# Reading a minibinder's interface with a CheW-like domain

A methionine on one of the target's strands offers its flexible, nonpolar side chain to the binder, amid hydrophobic neighbours and scattered charges. The target is a CheW-like domain-containing protein, and the binder is a helical minibinder of 79 residues.

Target sequence: MSNAIKQSGAYLEIVSFHLGDQEFCIDIMAIREIRGWAPVTPMPHTPPYVLGLINLRGAVIPVIDMACRLGMKMTEPSERAAIIVTDIAGKLVGLLVEQVSDMMTIRGEDLQPAPEIIPEAQRAFCRGIVALEKSMVCFLNLDTVIADELAQAA

Starting binder: SLSVEELARNLYDAFLYNKEQLRAQMRLARESLETEDDAERFISYLKKFAKEDGQYERTRLIIELKYKKYMRIVRAKQQ

Predicted starting complex, target first:
């Protein structure tokens, strides 16, 4: 009988959140912190999904609207909105989401390949689909989501 | 075995300062906490450590998510 320690890559800890009517998730290992929505400093001449910059303890960090980044309607910030600060390979990017939903453990085998029916543009951001008890959640590929931002934030 | 306080200290330190240990510490907490009292105490210690370390604003929302998660887990164990 295998245990989770012998299969350390067999379990994923995820944080889920809403963008419009859809639910998405990311690996907690990529998260540095989650903070409540606060206004950012706007910057001209950036892509529409870049809301602006924040100063996070001395680091200047771009904040992107995740719904807009994924081709959905821009987020209207509310009391429930949050900024998820992610850290991929030392690059910090804030992700504005409409509402953080849950934190849960899933098994690696619960992550299914994205169906081919999903439009190509959305497949570029999707590592796979997680079937939860009452919902289907898209597991985001942060390397794809953040790569363009890293080029701009440099 | 580790106390609830030690579990909380280890998970808090892993999240902020030793990310390589985070998966292991989250698994250990999931396996070790058995009752709602355990989960309540665990979360209280996380909040205490965050406040003492000056990191509460940084960790507050994560701790709230962990409260929901661990309370759900222990309620399932007690059924």
């Amino acid at each position: 009988m295998s245990n989770a320690i012998k299969q350390s890559g067999a379990y994923l800890e995820i944080v889920s959140f809403h963008l419009g009517d859809q639910e998405f998730c990311i690996d907690i290992m990529a998260i540095r912190e989650i903070r409540g929505w606060a206004p950012v400093t706007p910057m001209p001449h950036t892509p529409p999904y870049v809301l602006g910059l924040i100063n996070l303890r001395g680091a200047v960090i771009p904040v992107i609207d995740m719904a807009c980044r994924l081709g959905m309607k821009m987020t209207e910030p509310s009391e429930r909105a949050a900024i998820i600060v992610t850290d991929i390979a030392g690059k910090l990017v804030g992700l504005l989401v409409e509402q953080v939903s849950d934190m849960m453990t899933i098994r690696g085998e619960d992550l299914q390949p994205a169906p081919e029916i999903i439009p190509e543009a959305q497949r570029a951001f999707c590592r796979g689909i997680v079937a939860l008890e009452k919902s289907m959640v898209c597991f985001l590929n942060l390397d794809t989501v953040i790569a363009d931002e890293l080029a701009q934030a440099a | 075995s580790l106390s609830v306080e030690e579990l909380a200290r280890n998970l808090y330190d892993a999240f902020l300062y030793n990310k390589e240990q985070l998966r292991a510490q989250m698994r250990l907490a999931r396996e070790s906490l058995e009752t709602e009292d355990d989960a309540e105490r665990f979360i209280s210690y996380l909040k205490k450590f965050a406040k003492e370390d000056g990191q509460y604003e940084r960790t507050r929302l994560i701790i709230e998510l962990k409260y929901k998660k661990y309370m759900r887990i222990v309620r399932a164990k007690q059924q």

Every structure and effect described here comes from computation, not measurement.

That methionine is target M103. At the start, binder helix 4 lies against it with I62, L65, K66 and K69, while helix 2 covers target I28 and M29 and pairs arginines with target E13 and D27. Each candidate makes one or more swaps in the template, meaning the best binder so far, and is judged against it.

## Helix 4 along the target's strands

If R72Y is applied to the binder, predicted binding drops sharply. R72, on helix 4, forms a salt bridge with target D102 and a hydrogen bond to the backbone of target M103. Tyrosine replaces a flexible cation with a rigid, neutral ring, and the binder can no longer be placed reliably. This candidate alone cannot tell us whether the lost charge or the added ring matters.

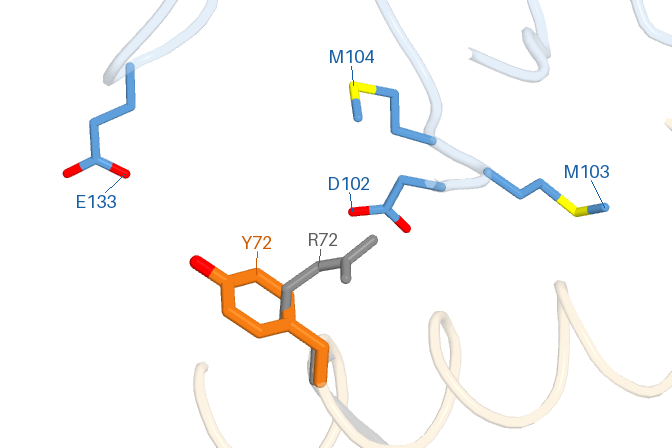
R72Y laid onto the earlier pose near target D102, M103 and M104, with the old side chain gray, the new one orange and target residues blue. Dashes in these pictures mark polar contacts in a single prediction; the description keeps to bonds found in a majority of the models.

In the predictions, E57M+L65T+K69S appears to compromise binding severely. All three sit on helix 4. E57 has no lasting contact, but L65 rests on target V100, D102 and M103, and K69 links target E13, M103 and T105. No dependable pose emerges. Shortening two interface side chains is a plausible cause, though the blame cannot be divided.

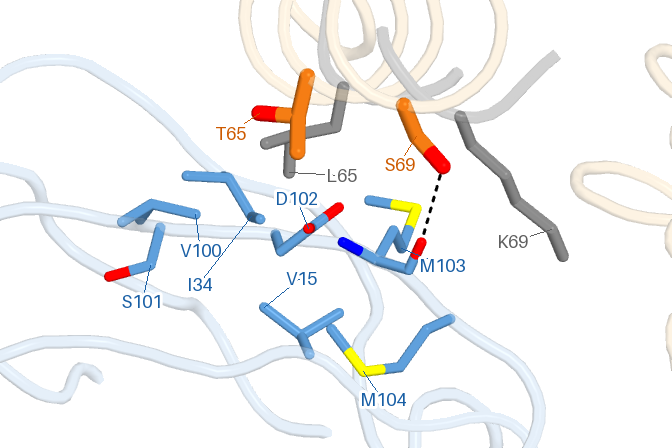
L65T and K69S beside target V15, I34 and V100 through M104.

It would seem that I62R leaves predicted affinity far lower. I62, on helix 4, fits against target I34 and M103. Arginine keeps touching I34 and hydrogen-bonds to its backbone, but leaves M103, and the binder docks differently. A long, charged side chain probably suits this nonpolar spot poorly.

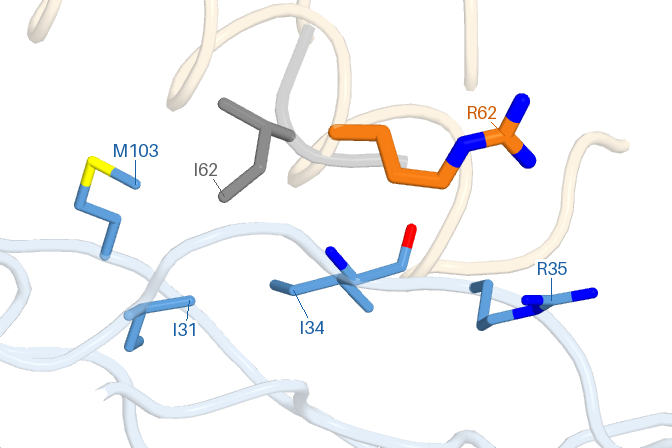
I62R among target I31, I34, R35 and M103.

## Helix 2 and the patch around target I28 and M29

If K19Y is introduced, the computed verdict for binding is impairment. K19 lies on target M29 and hydrogen-bonds to the backbone of target I31. Tyrosine keeps these contacts, adds backbone bonds to target I28 and M29, and touches target R32, while binder F15 loses target I28. That lost packing may outweigh the gains, since interface hydrogen bonds often just replace bonds to water.

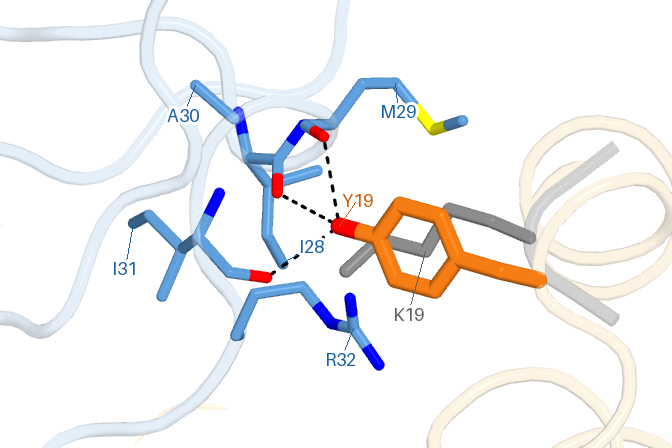
K19Y beside the target stretch from I28 to R32.

With M26G, binding is expected to fall steeply. M26 leans on target E13 and I28, and with glycine there is no trustworthy pose. Glycine removes the side chain and also tends to destabilize helices, so both the packing and helix 2 itself may suffer.

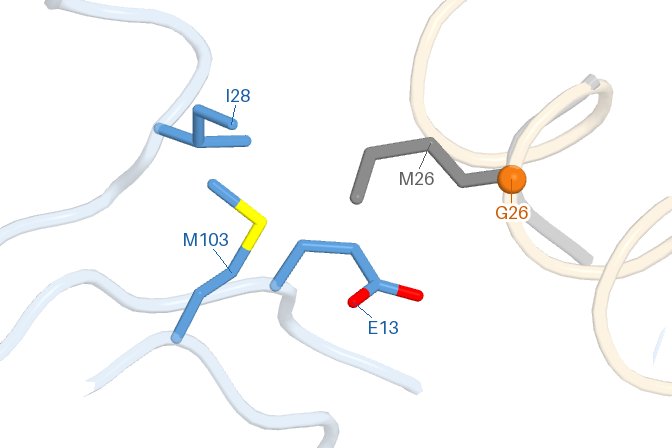
M26G laid onto the earlier pose near target E13, I28 and M103.

## Around target M103 and T105

As modelled, A24E+K47Y+K69D appears to boost binding, and this candidate becomes the template. Positions 24, on helix 2, and 47, on helix 3, have no steady target contact before or after. D69 gives up the lysine's salt bridge with target E13, but lies against target M103 and M104 and hydrogen-bonds to both the backbone and side chain of target T105. Binder F15 loses target I28. Because the swaps arrive together, none can claim the gain.

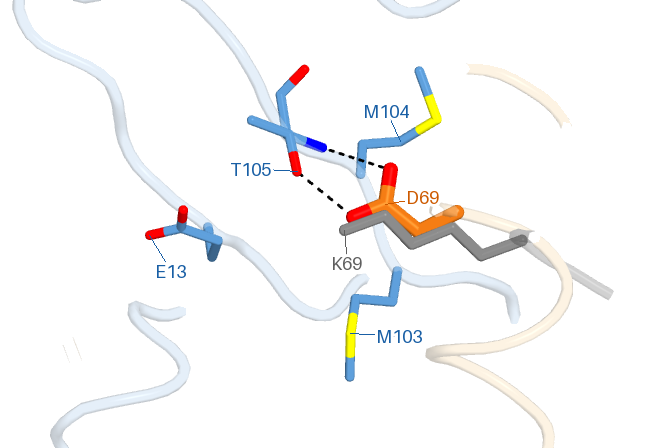
K69D with target E13, M103, M104 and T105.

K66M would seem to leave predicted affinity higher, and it is carried forward. Both side chains reach from helix 4 to target M103, but methionine does so without a charge, which probably suits that nonpolar partner better. Elsewhere, binder R23 gains a hydrogen bond to the backbone of target Y11, and binder D69 loses one to target T105.

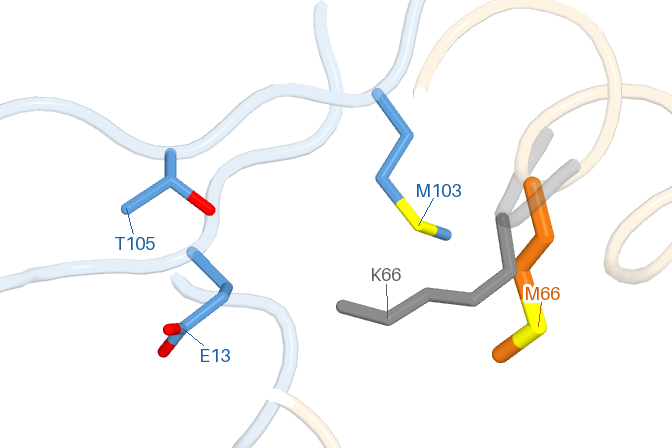
K66M near target E13, M103 and T105.

## The hydrophobic centre and its charged rim

If L22W+E31M+R58Q is introduced, the predicted verdict is severe impairment. On helix 2, W22 contacts target I28 where leucine touched target M29, and position 31 stays out of contact. On helix 4, Q58 trades a salt bridge with target E33 for a hydrogen bond. Other contacts shift too: binder L65 gains target V15 but loses M103, and binder R23 loses its bond to target Y11. The bulky tryptophan might disturb the fit, but no swap is isolated.

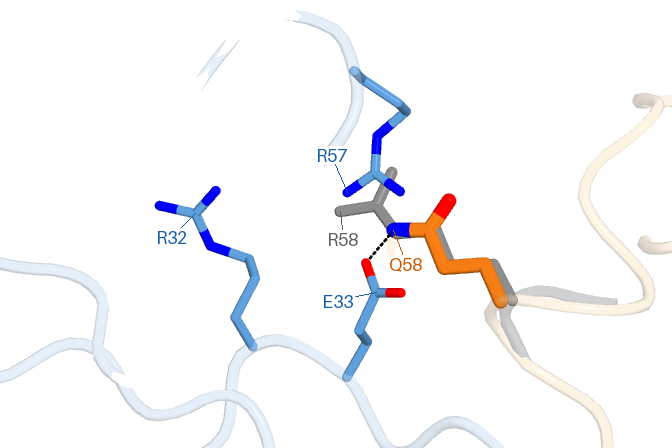
R58Q facing target R32, E33 and R57.

Apply L65Q, and modelled binding goes far down. Glutamine touches target V100, D102 and M103 just as leucine does, so the contacts alone do not explain the loss. A likely cost is burying a polar amide that sheds water without finding a hydrogen-bond partner.

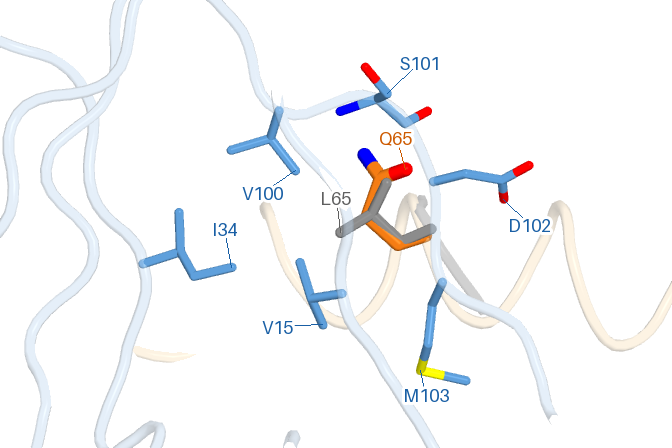
L65Q among target V15, I34, V100, D102 and M103.

By prediction, I62H appears to weaken binding. Histidine keeps target I34 and picks up target I31 and E33, but loses M103. Arginine also lost M103, which suggests that this position is better served by an aliphatic side chain than by a larger, polar one.

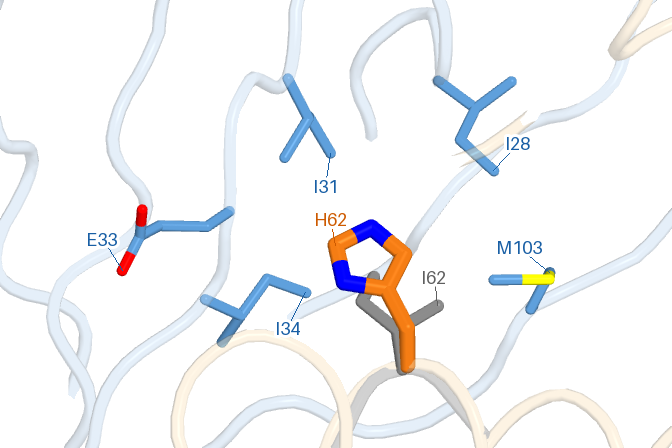
I62H near target I31, E33, I34 and M103.

It would seem that R58D leaves computed affinity lower. R58 sits among mixed charges, forming a salt bridge with target E33 while lying close to the positive target R32 and R57. Aspartate reverses the arrangement, pairing with R57 but approaching the negative E33, and binder L65 loses target M103. The new salt bridge apparently does not repay these costs.

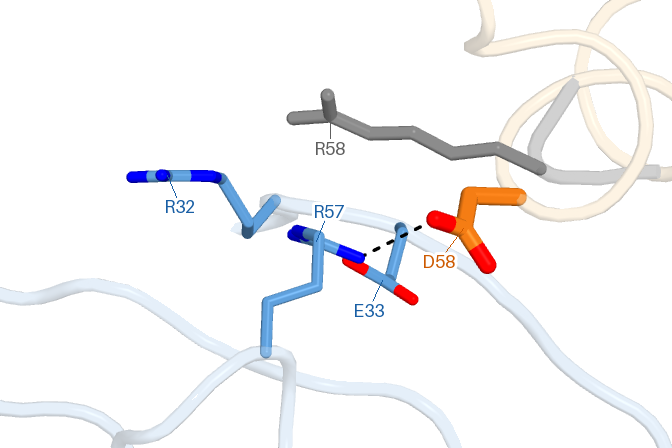
R58D with target R32, E33 and R57.

If R58M is introduced, the expected verdict for binding is no real change, and the template keeps R58. Methionine lies along target R32 and E33, shedding both the attraction and the repulsion that arginine experiences. Those may roughly cancel, so that a long, neutral side chain serves equally well.

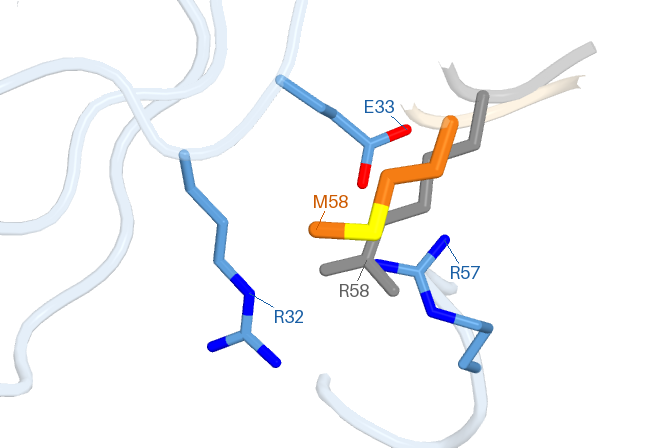
R58M beside target R32, E33 and R57.

If L65K is applied, predicted binding goes down sharply. Lysine still touches target V100 and M103, trades target D102 for S101, and hydrogen-bonds to the S101 backbone. Binder K68 loses its own bond there, and binder K19 loses target M29, although binder I62 gains target I28. As with glutamine, the likely problem is a polar group in a place suited to hydrocarbon.

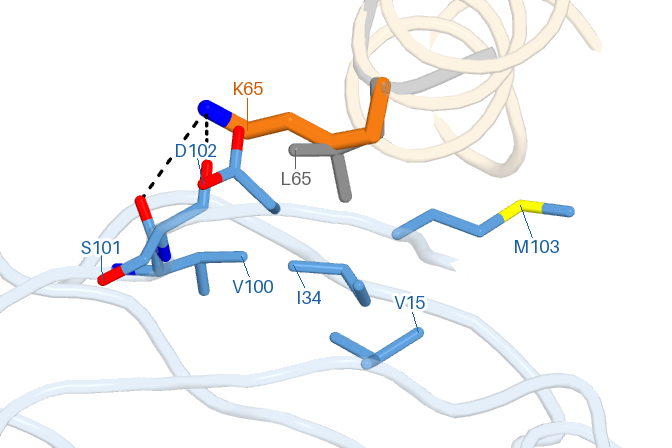
L65K among target V15, I34 and V100 through M103.

## From target E13 across the strand face

In the model, D69K appears to improve binding, giving a new template. The restored lysine keeps contact with target M103, recovers the salt bridge with target E13 and hydrogen-bonds to target T105. A positive charge plausibly suits the neighbouring glutamate better than a negative one. The earlier gain from A24E+K47Y+K69D may therefore have come despite the aspartate, although the arrival of M66 could also have changed what position 69 prefers.

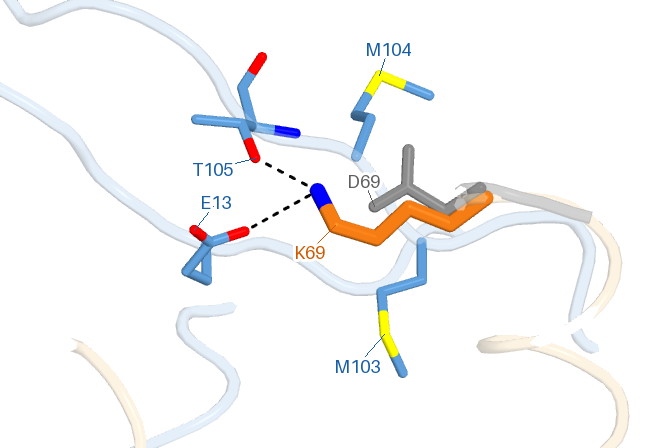
D69K with target E13, M103, M104 and T105.

L61I+I62V+L65M would seem to leave predicted affinity about where it was, and the template stands. On helix 4, I61 keeps target I34 and R35, V62 keeps I34 but not M103, and M65 covers target V15, V100, D102 and M103, as leucine does in this template. Binder K68 loses its bond to target S101. All three swaps preserve nonpolar character, which may be why the set is tolerated.

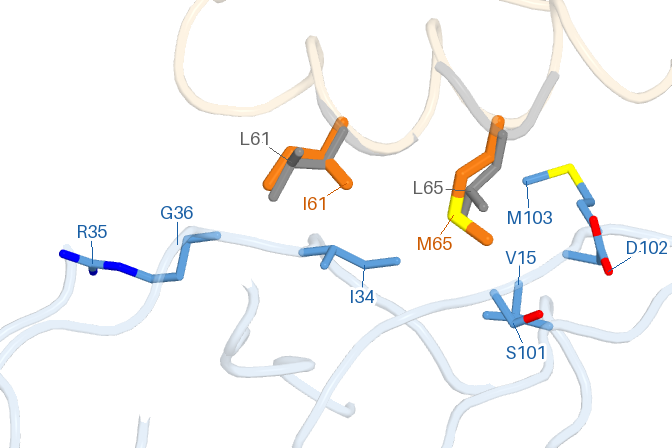
L65M and L61I near target V15, I34, R35, D102 and M103.

For R72V, the computed verdict is essentially unchanged binding, and R72 stays. Valine gives up the salt bridge with target D102 and the bond to the backbone of target M103, with no lasting contact in their place. Those interactions thus look dispensable here. The damage from R72Y may reflect its bulky ring, or a starting binder that was less forgiving.

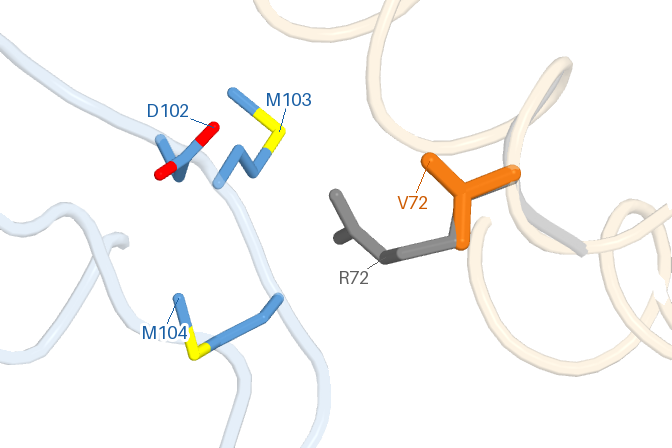
R72V beside target D102, M103 and M104.

If I62V is applied alone, predicted binding stays flat, so the template keeps isoleucine. Valine, one carbon smaller, holds target I34 but no longer reaches target M103. Losing M103 is therefore unlikely to explain I62R and I62H by itself, and their polarity or bulk is the better suspect.

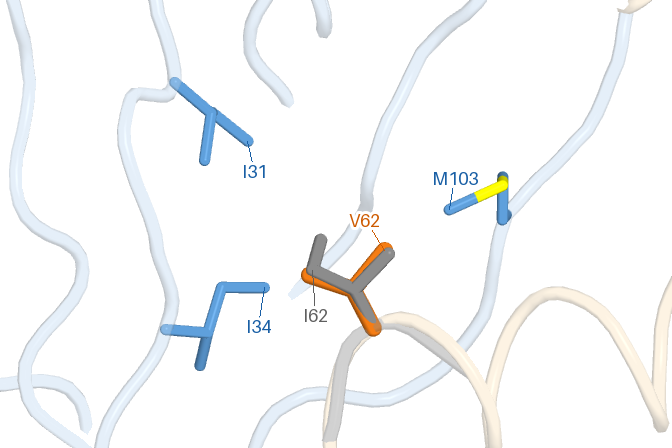
I62V with target I31, I34 and M103.

By computation, K68G appears to be neutral, and it is not carried forward. K68, on helix 4, hydrogen-bonds to the backbone of target S101, whereas glycine makes no steady contact. That bond seems to add little, which also suggests that its loss was not the main problem with L65K.

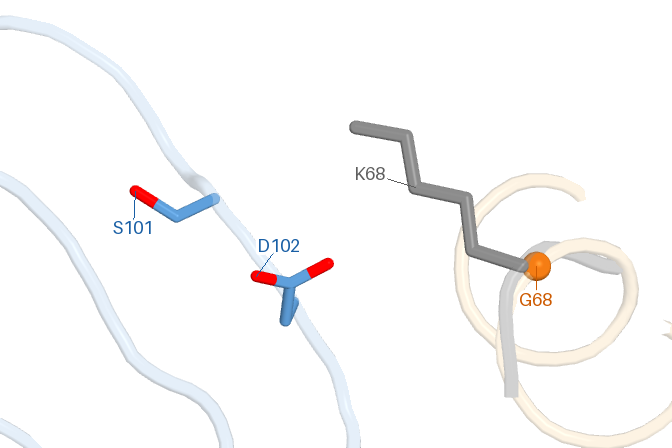
K68G near target S101 and D102.

It would seem that M26I leaves modelled affinity much as it was, and M26 remains. From helix 2, isoleucine meets target E13, I28 and M103, as methionine does in this template. Binder K68 gains a salt bridge with target D102, while binder I62 loses target I34 and M103. Read alongside M26G, this suggests that position 26 needs nonpolar bulk more than methionine in particular.

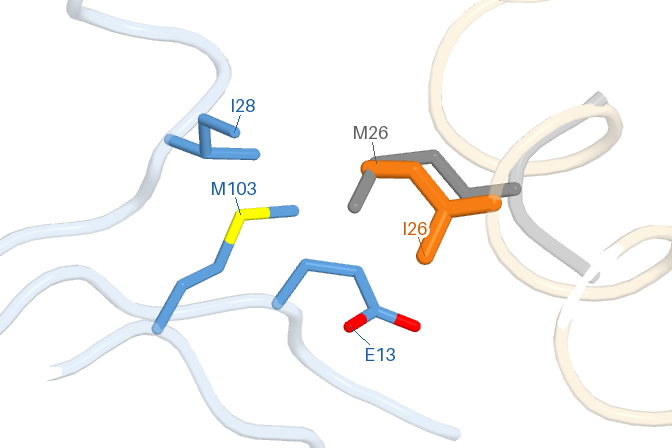
M26I among target E13, I28 and M103.

## The whole interface

The best design is the template produced by D69K, and it is predicted to bind far better than the starting binder. With position 69 back to lysine, it differs from the start by A24E+K47Y+K66M. Only K66M among these is tested alone and touches the target; the contacts do not explain any contribution from the other two.

Final binder: SLSVEELARNLYDAFLYNKEQLREQMRLARESLETEDDAERFISYLYKFAKEDGQYERTRLIIELMYKKYMRIVRAKQQ

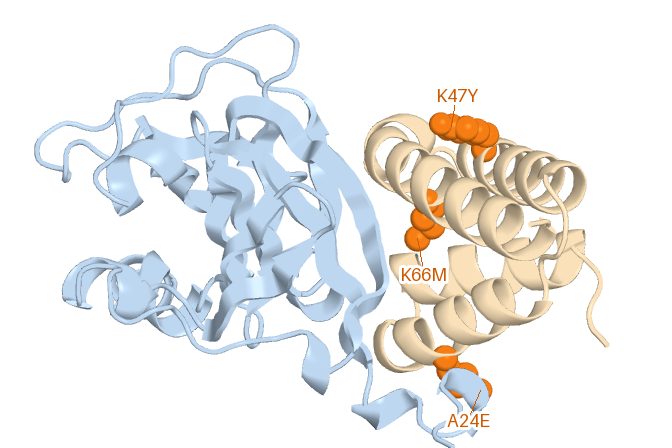
The whole final complex, with the target pale blue, the binder pale orange and side chains that differ from the start as orange spheres.

The predictions favor a nonpolar face on helix 4 laid over target V15, I34, V100 and M103. Binder position 65 suits leucine, with methionine tolerated in combination, and position 62 suits isoleucine or valine. Position 66 does better with methionine than lysine, and L61 extends the face to target I34 and R35. On helix 2, they favor methionine or isoleucine at 26 and lysine over tyrosine at 19, with L22 retained against target I28 and M29.

Around that centre, the predictions prefer lysine to aspartate at 69, near target E13 and T105. Binder R23 and R30 pair with target D27 and E13, though neither is ever swapped. Other rim positions look more permissive, accepting methionine at 58, glycine at 68 and valine at 72. The changes to avoid, by these predictions, are polar or charged side chains at 62 and 65, glycine at 26, aspartate at 58 and, at least in the starting binder, tyrosine at 72.